# Minibinder mutations against an Azospira STAS domain-containing protein

Target sequence: MEMKTHSADGVMHLALQGEFTIYDAGIKDELLALCAGPRVEIDLSQVNEIDSVGVQLLLLVLRQAQMQQRSLRLVALHPAVNTMFELYDLHQTFGLDNNGELPS

Starting binder: SNEEELERLVKLFEELLEKSKNPAVREKLRELIEKVKKAIKAAKRMKEAPRIIDDPDLKDALAWLARRQKYVVRSLIRAYRRLKRAVEEEKQ

The predicted pose of the binder on its target:
């Protein structure tokens, strides 16, 4: 799994690519550090496979943002990610509608 | 286990699909069958996570996900009961 980052207008944009699975458990500290800013947007449109560990890592990022009253948004979901969110009923947890989209 | 309950639910939904002639009910059943099959894969991976992860934060998140999956299983059982009643009413 690869992570690409850039900052624009005070927003950290993080794009994940590839498989986000149990084999990525070791990236926890790096992921949390990249997402520590006041406004973070994570693009998951290129994550073509995710398992419960990938979901656990996203939940940790969300929990960190909530504890620090910071903004975290998931801006796009690959269908594989959306299916996993349906199975765990996670769309509302991440502020998404039932189709995996941000409400306007 | 959540995996065992999900495997049972796939079989139950497949039985209803064989009985139903209502296109809307059949489409819903196909959708649910596919979602439950994907949930079985997720449940299997969840069982394997503790063997590889030695991180307390990830273990806590895993426990939370297991509880959430249990509520999803209960929701699927309720959906099965509703669809079973609908299919039985088709025979009248």
């Amino acid at each position: 799994m690869e992570m690409k980052t850039h900052s624009a207008d005070g927003v950290m944009h993080l794009a994940l690519q590839g498989e986000f699975t149990i084999y990525d458990a070791g990236i926890k500290d790096e992921l949390l550090a990249l997402c520590a800013g006041p406004r973070v947007e994570i693009d998951l449109s290129q994550v073509n496979e995710i398992d419960s560990v990938g979901v656990q890592l996203l939940l940790l990022v969300l929990r960190q943002a909530q504890m620090q009253q910071r903004s975290l948004r998931l801006v796009a979901l690959h269908p594989a990610v959306n299916t996993m969110f349906e199975l765990y009923d996670l769309h509302q947890t991440f502020g998404l509608d039932n189709n995996g989209e941000l409400p306007s | 286990s959540n995996e065992e309950e999900l495997e049972r639910l796939v079989k139950l939904f497949e039985e209803l699909l064989e009985k139903s002639k209502n296109p809307a009910v059949r489409e819903k059943l196909r959708e649910l069958i596919e979602k439950v099959k994907k949930a079985i894969k997720a449940a299997k991976r969840m069982k394997e996570a503790p063997r590889i992860i030695d991180d307390p934060d990830l273990k806590d998140a895993l426990a939370w996900l297991a509880r959430r999956q249990k509520y999803v299983v209960r929701s699927l059982i309720r959906a099965y009961r509703r669809l079973k009643r609908a299919v039985e009413e088709e025979k009248q």

All structures and mutation effects described here were inferred from computer predictions, not measured.

## L62I

Computed for L62I: essentially unaltered binding relative to the incumbent, the best design so far and the parent of each variant. Leucine and isoleucine at this helix 3 position both lay against target Gln56. Binder Arg45 picked up target Ser52 and Val53, but the starting design stayed.

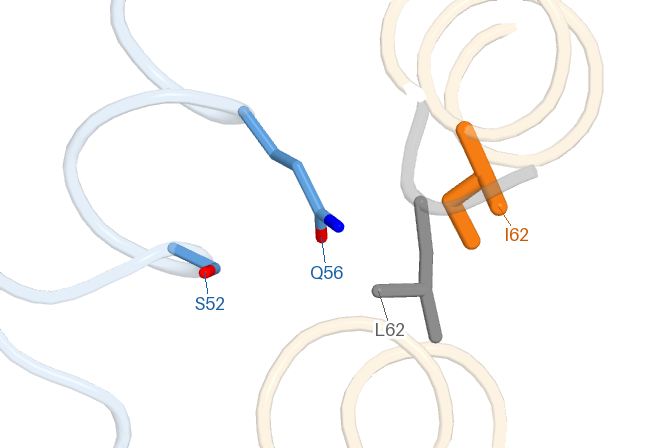
L62I near target Ser52 and Gln56, with the old side chain gray, the new one orange and target residues blue, as in all close-ups. The close-ups each come from a single predicted structure, whose polar contacts are dashed; the text follows the consensus of the predictions, so the two can differ.

## I52M and A61K

Predicted binding for the I52M/A61K variant was weaker than the incumbent's. Ile52 in helix 2 had rested on target Ile22, and Ala61 in helix 3 on target Gln56. Lysine may have been too long for alanine's spot, but the variant could not be placed reliably, and both mutations were dropped.

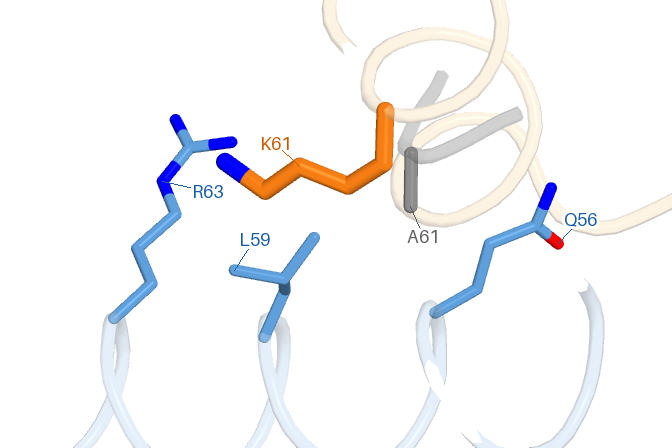
A61K with target Gln56, Leu59 and Arg63.

## A39R and D55L

With A39R and D55L, modelled binding deteriorated, and neither was kept. Ala39 in helix 2 had touched target Leu87, while the loop residue Asp55 had formed a salt bridge with target Lys28. The variant's pose was uncertain, but putting a charge beside a leucine and removing one beside a lysine could each have hurt.

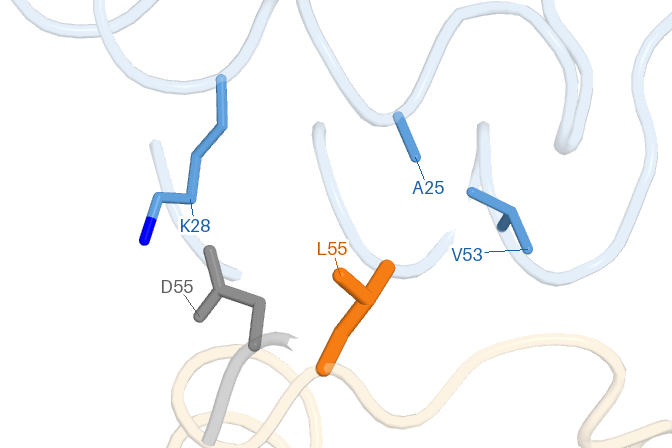
D55L with target Ala25, Lys28 and Val53.

## K38R and R68F

K38R with R68F gave weaker computed binding, so the incumbent stood. Lys38 in helix 2 had only grazed target Thr83 and Leu87. Arg68 in helix 3 had hydrogen-bonded to the backbone of target Tyr88 and Asp89 and formed a salt bridge with Asp89. Phenylalanine can do neither, making it the likelier cause, although no dependable pose emerged.

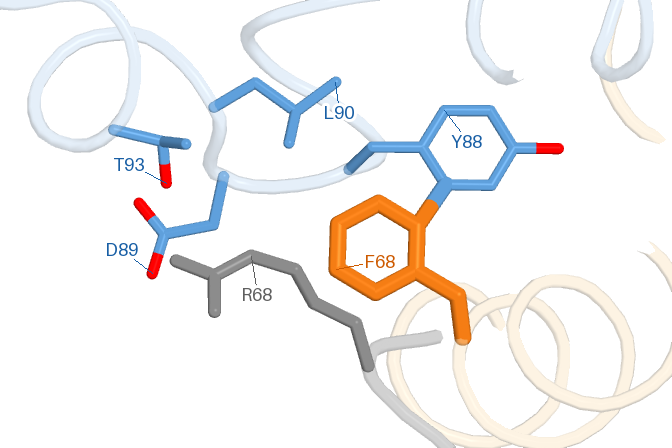
R68F with target Tyr88, Asp89, Leu90 and Thr93.

## K38D and V72I

Predicted binding strength for the K38D/V72I variant was about level with the incumbent, which stayed. Asp38 still brushed target Leu87, suggesting that the charge there mattered little. In helix 3, Ile72 kept valine's contact with target Tyr88 but not with Leu87. Binder Arg68 gained a hydrogen bond to target Thr93, while binder Gln69 lost Tyr88.

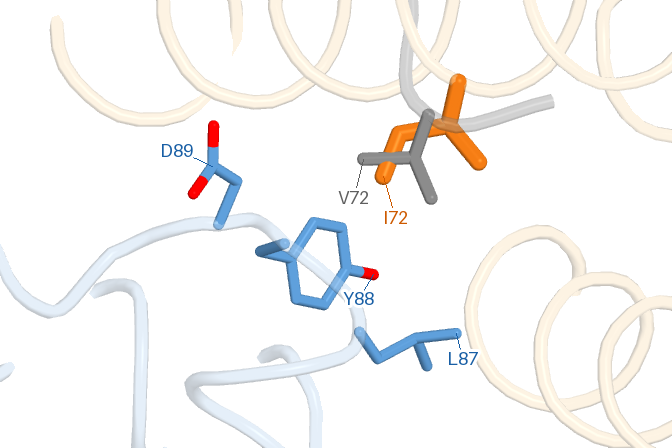
V72I with target Leu87, Tyr88 and Asp89.

## A61S and L65I

A61S with L65I lowered expected binding, and the pair was discarded. Both sat in helix 3, where Ala61 had met target Gln56 and Leu65 had nestled among target Val55, Gln56, Leu59 and Tyr88. Isoleucine branches nearer the backbone and may have fitted poorly, though serine's polarity could also have contributed. The pose was too uncertain to tell.

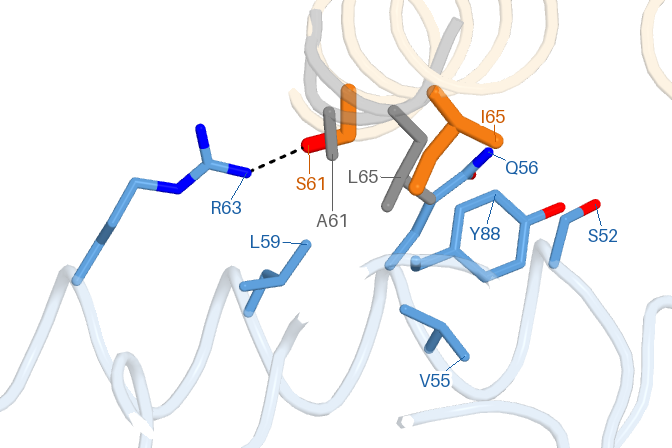
L65I and A61S with target Ser52, Val55, Gln56, Leu59, Arg63 and Tyr88.

## D55G

Computed for D55G: much weaker binding, with no reliable placement on the target. Glycine removed the salt bridge to target Lys28 and may also have loosened the binder's loop. This lone mutation showed that Asp55 mattered, in keeping with the earlier leucine variant, and the aspartate was retained.

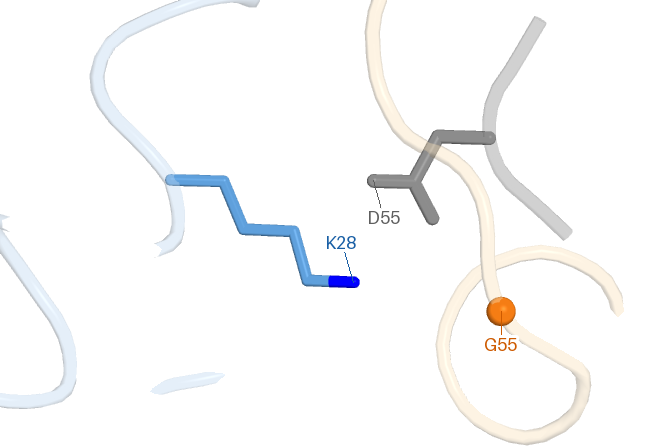
D55G beside target Lys28, with the variant laid onto the earlier design's pose.

## L62M

The L62M variant was predicted to bind about as well as the incumbent and was not adopted. Methionine kept the contact with target Gln56 and also reached Leu59. Together with L62I, this suggested that the position tolerated several similarly sized hydrophobic side chains.

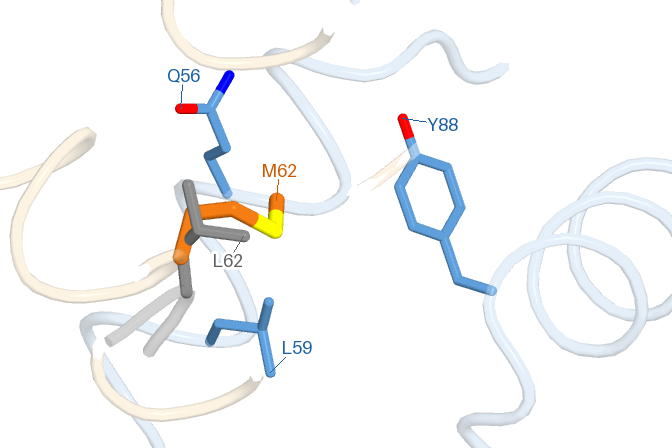
L62M with target Gln56, Leu59 and Tyr88, with the old binder laid onto the new pose.

## E48Y and R68N

With E48Y and R68N, modelled binding fell, and both were dropped. Glu48 in helix 2 had made no lasting target contact. Asparagine is polar but short and neutral, so it could not replace Arg68's salt bridge to target Asp89. That loss would fit the R68F variant too, though this pose was also unreliable and tyrosine's part was unknown.

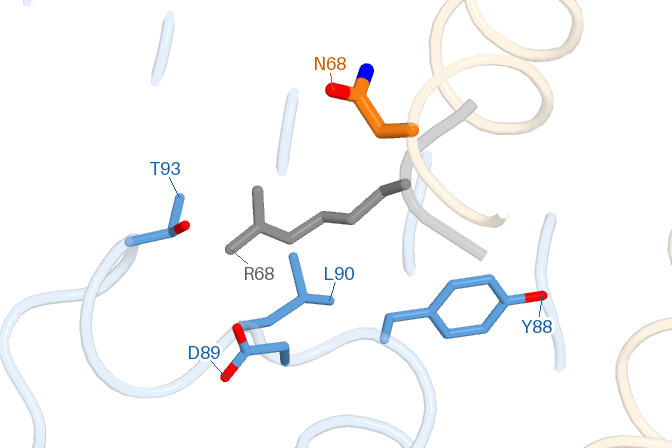
R68N with target Tyr88, Asp89, Leu90 and Thr93, with the variant laid onto the earlier design's pose.

## K35F

K35F gave tighter computed binding and became the incumbent. Lys35 in helix 2 had only skimmed target Glu86 and Leu87, whereas phenylalanine settled against both and reached Leu102. Binder Lys38 also closed onto Leu87, although binder Leu65 lost target Gln56. The ring probably helped by covering nonpolar surface that the flexible, charged lysine had left exposed.

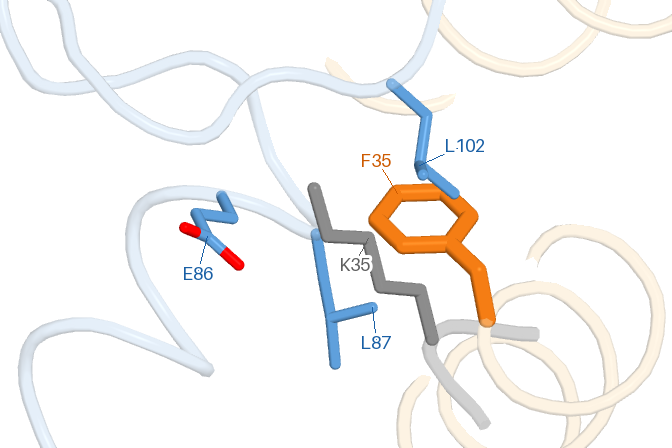
K35F with target Glu86, Leu87 and Leu102.

## E31K and S75A

Predicted binding for the E31K/S75A variant was stronger than the incumbent's, and both mutations were carried forward. Neither residue at position 31 in helix 2 held a target contact, and Ala75 in helix 3 grazed target Pro103 as serine had. Elsewhere, binder Leu58 gained a backbone hydrogen bond to target Gln56, and Arg68 engaged target Tyr88 more fully. The mutated residues' own contacts did not explain the gain, though alanine may have steadied its helix.

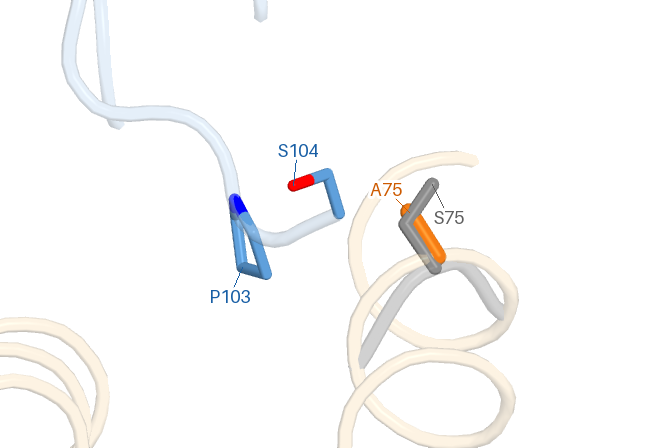
S75A with target Pro103 and Ser104.

## D57L and A79V

D57L with A79V sharply reduced expected binding, and the pair was discarded. At the start of helix 3, Leu57 kept aspartate's contact with target Leu60 but lost its salt bridge to target Lys28. Further along, Val79 added target Ser104 to alanine's contact with Pro103.

Other contacts shifted both ways: binder Arg45 gained a salt bridge to target Asp51, while the hydrogen bonds from Leu58 to target Gln56 and from Arg68 to target Tyr88 disappeared. Given D55G, losing an acid beside target Lys28 was the likelier cause.

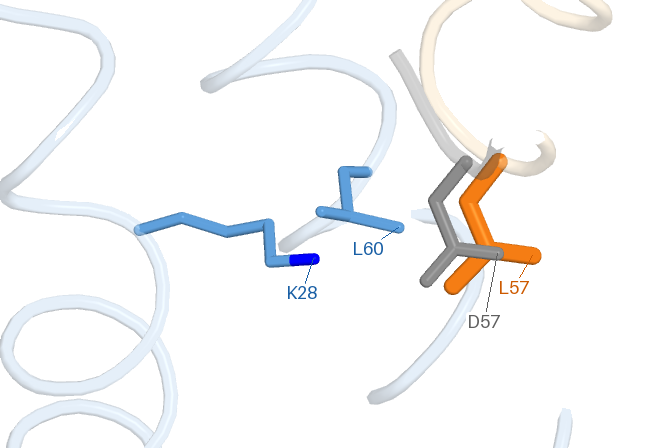
D57L with target Lys28 and Leu60.

## A42R and R45F

Computed for A42R with R45F: far weaker binding, so neither was kept. In helix 2, Ala42 had sat against target Tyr88, and Arg45 had lightly touched target Asp51. Arginine at 42 may have forced a bulky charge into a nonpolar patch, while phenylalanine at 45 removed a charge complementary to Asp51. No trustworthy pose was available to separate these effects.

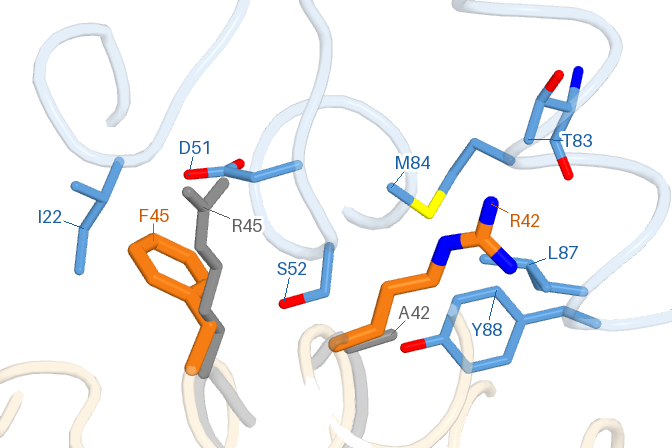
A42R and R45F with target Ile22, Asp51, Ser52, Thr83, Met84, Leu87 and Tyr88, with the variant laid onto the earlier design's pose.

## L32Q and K38R

Predicted binding strength for the L32Q/K38R variant was far below that of the incumbent, which stayed. Arg38 touched target Leu87 as lysine had, but Gln32 in helix 2 gave up leucine's contact with target Pro103. Binder Leu76 and Ala79 lost Pro103 too, and Leu58 lost its hydrogen bond to target Gln56. A salt bridge from binder Arg45 to target Asp51 did not compensate. The polar glutamine may have disrupted a hydrophobic cluster holding the target's tail, although K38R could not be ruled out.

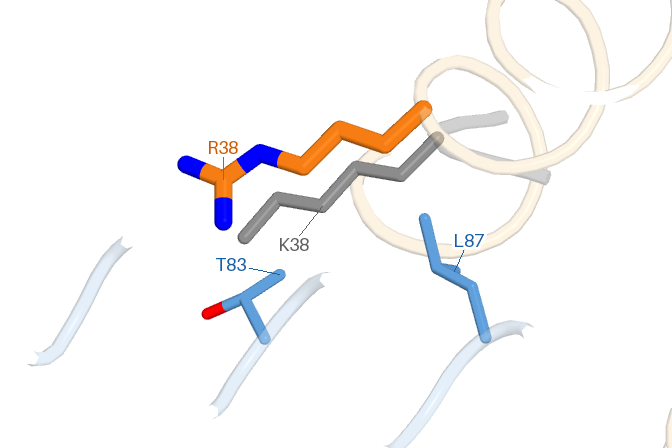
K38R with target Thr83 and Leu87.

## A42V and A49L

With A42V and A49L, modelled binding improved, and the variant became the incumbent. In helix 2, Val42 touched target Met84 as well as Tyr88. Leu49 lay against target Val53, where alanine had merely brushed Ile22. Binder Ile53 lost Ile22 and Val53, and Arg68 lost its packing against Tyr88. Both larger side chains plausibly filled nonpolar gaps, but their contributions were not separated.

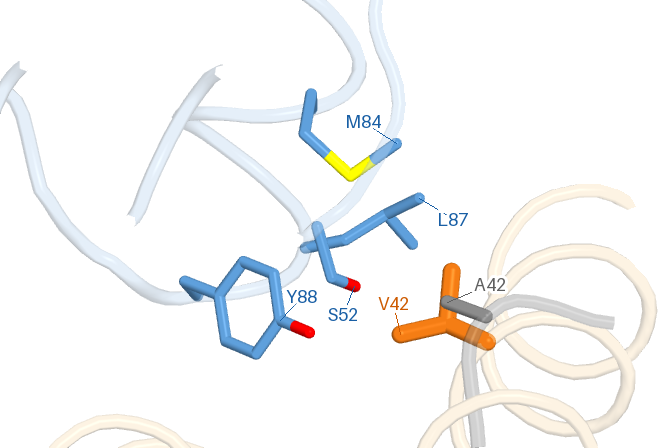
A42V with target Ser52, Met84, Leu87 and Tyr88.

## R45P and R78L

R45P with R78L gave weaker computed binding and was not carried forward. Arg45 had grazed target Ile22, and Arg78 in helix 3 had hydrogen-bonded to the backbone of target Pro103. Neither replacement held a target contact. Binder Leu65 lost target Leu90, while the binder's own Lys28 gained a hydrogen bond to target Ser104. Proline distorting helix 2 and leucine's inability to donate a side-chain hydrogen bond were both plausible causes.

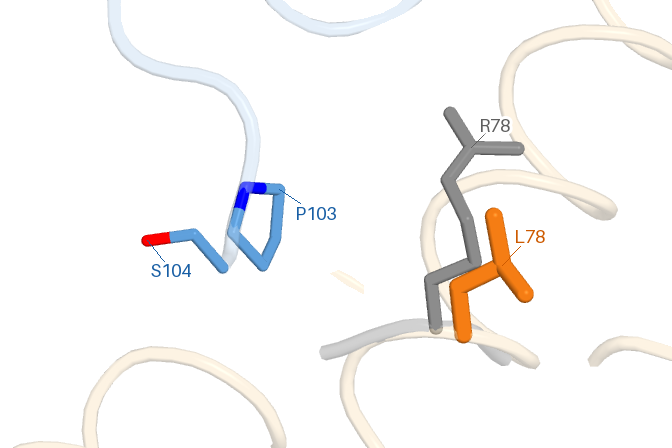
R78L with target Pro103 and Ser104.

## V42L and Y71K

The V42L/Y71K variant was predicted to bind more tightly and replaced the incumbent. Leu42 added target Leu87 to valine's contacts with Met84 and Tyr88, and binder Leu65 regained target Gln56. Neither tyrosine nor lysine at 71 in helix 3 held a target contact. Better filling of the nonpolar patch was the simplest reading, consistent with the valine and arginine variants at 42, though Y71K may have helped indirectly.

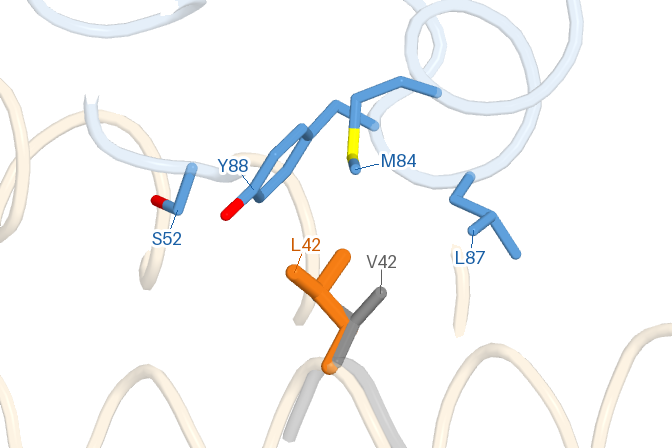
V42L with target Ser52, Met84, Leu87 and Tyr88.

## A79E

With A79E, expected binding held roughly steady, and the incumbent stayed. Ala79 had no persistent target contact in this background, whereas glutamate reached target Leu102, and binder Arg68 again lay against target Tyr88. A charged side chain resting on a leucine presumably offered little.

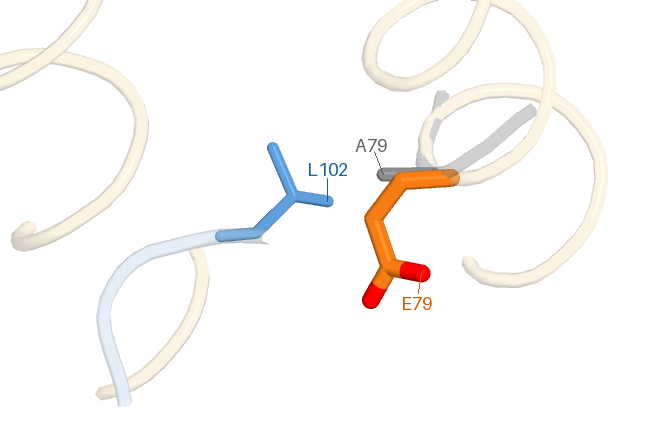
A79E with target Leu102.

## Final design

The best design was the V42L/Y71K variant: SNEEELERLVKLFEELLEKSKNPAVREKLRKLIEFVKKAIKLAKRMKELPRIIDDPDLKDALAWLARRQKKVVRALIRAYRRLKRAVEEEKQ

Relative to the start, it carried E31K, K35F, A42L, A49L, Y71K and S75A. Its predicted binding was far stronger, and its interface was modelled with confidence.

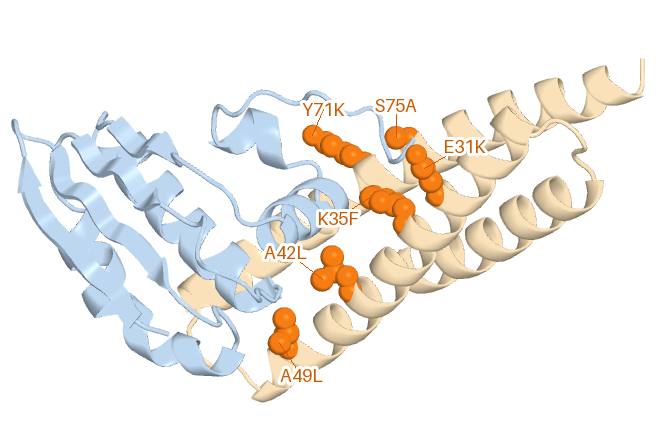
The whole final complex, with the target pale blue, the binder pale orange and side chains that differ from the start as orange spheres.

## What the predictions favored

The predictions favored large hydrophobic side chains along binder helix 2: Phe35 against target Glu86, Leu87 and Pro103, Leu42 against Met84, Leu87 and Tyr88, Leu49 against Val53, and Leu32 against Pro103. Of these, only Phe35 was tested alone. In helix 3, Leu58, Ala61, Trp64 and Leu65 covered the target surface from Val55 to Leu60, extending to Tyr88 and Leu90. Position 62 accepted leucine, isoleucine or methionine.

They also favored matched charges around this hydrophobic core: Asp55 and Asp57 facing target Lys28, and Arg68 reaching target Asp89 and the neighboring backbone.

The clearest thing to avoid was losing Asp55. Paired mutations also argued, less directly, against replacing Asp57 or Arg68, putting polar or charged residues at 32, 39 or 42, disturbing Ala61 or Leu65, and placing proline within helix 2. Extra contacts at 62 and 79 brought no clear predicted gain by themselves.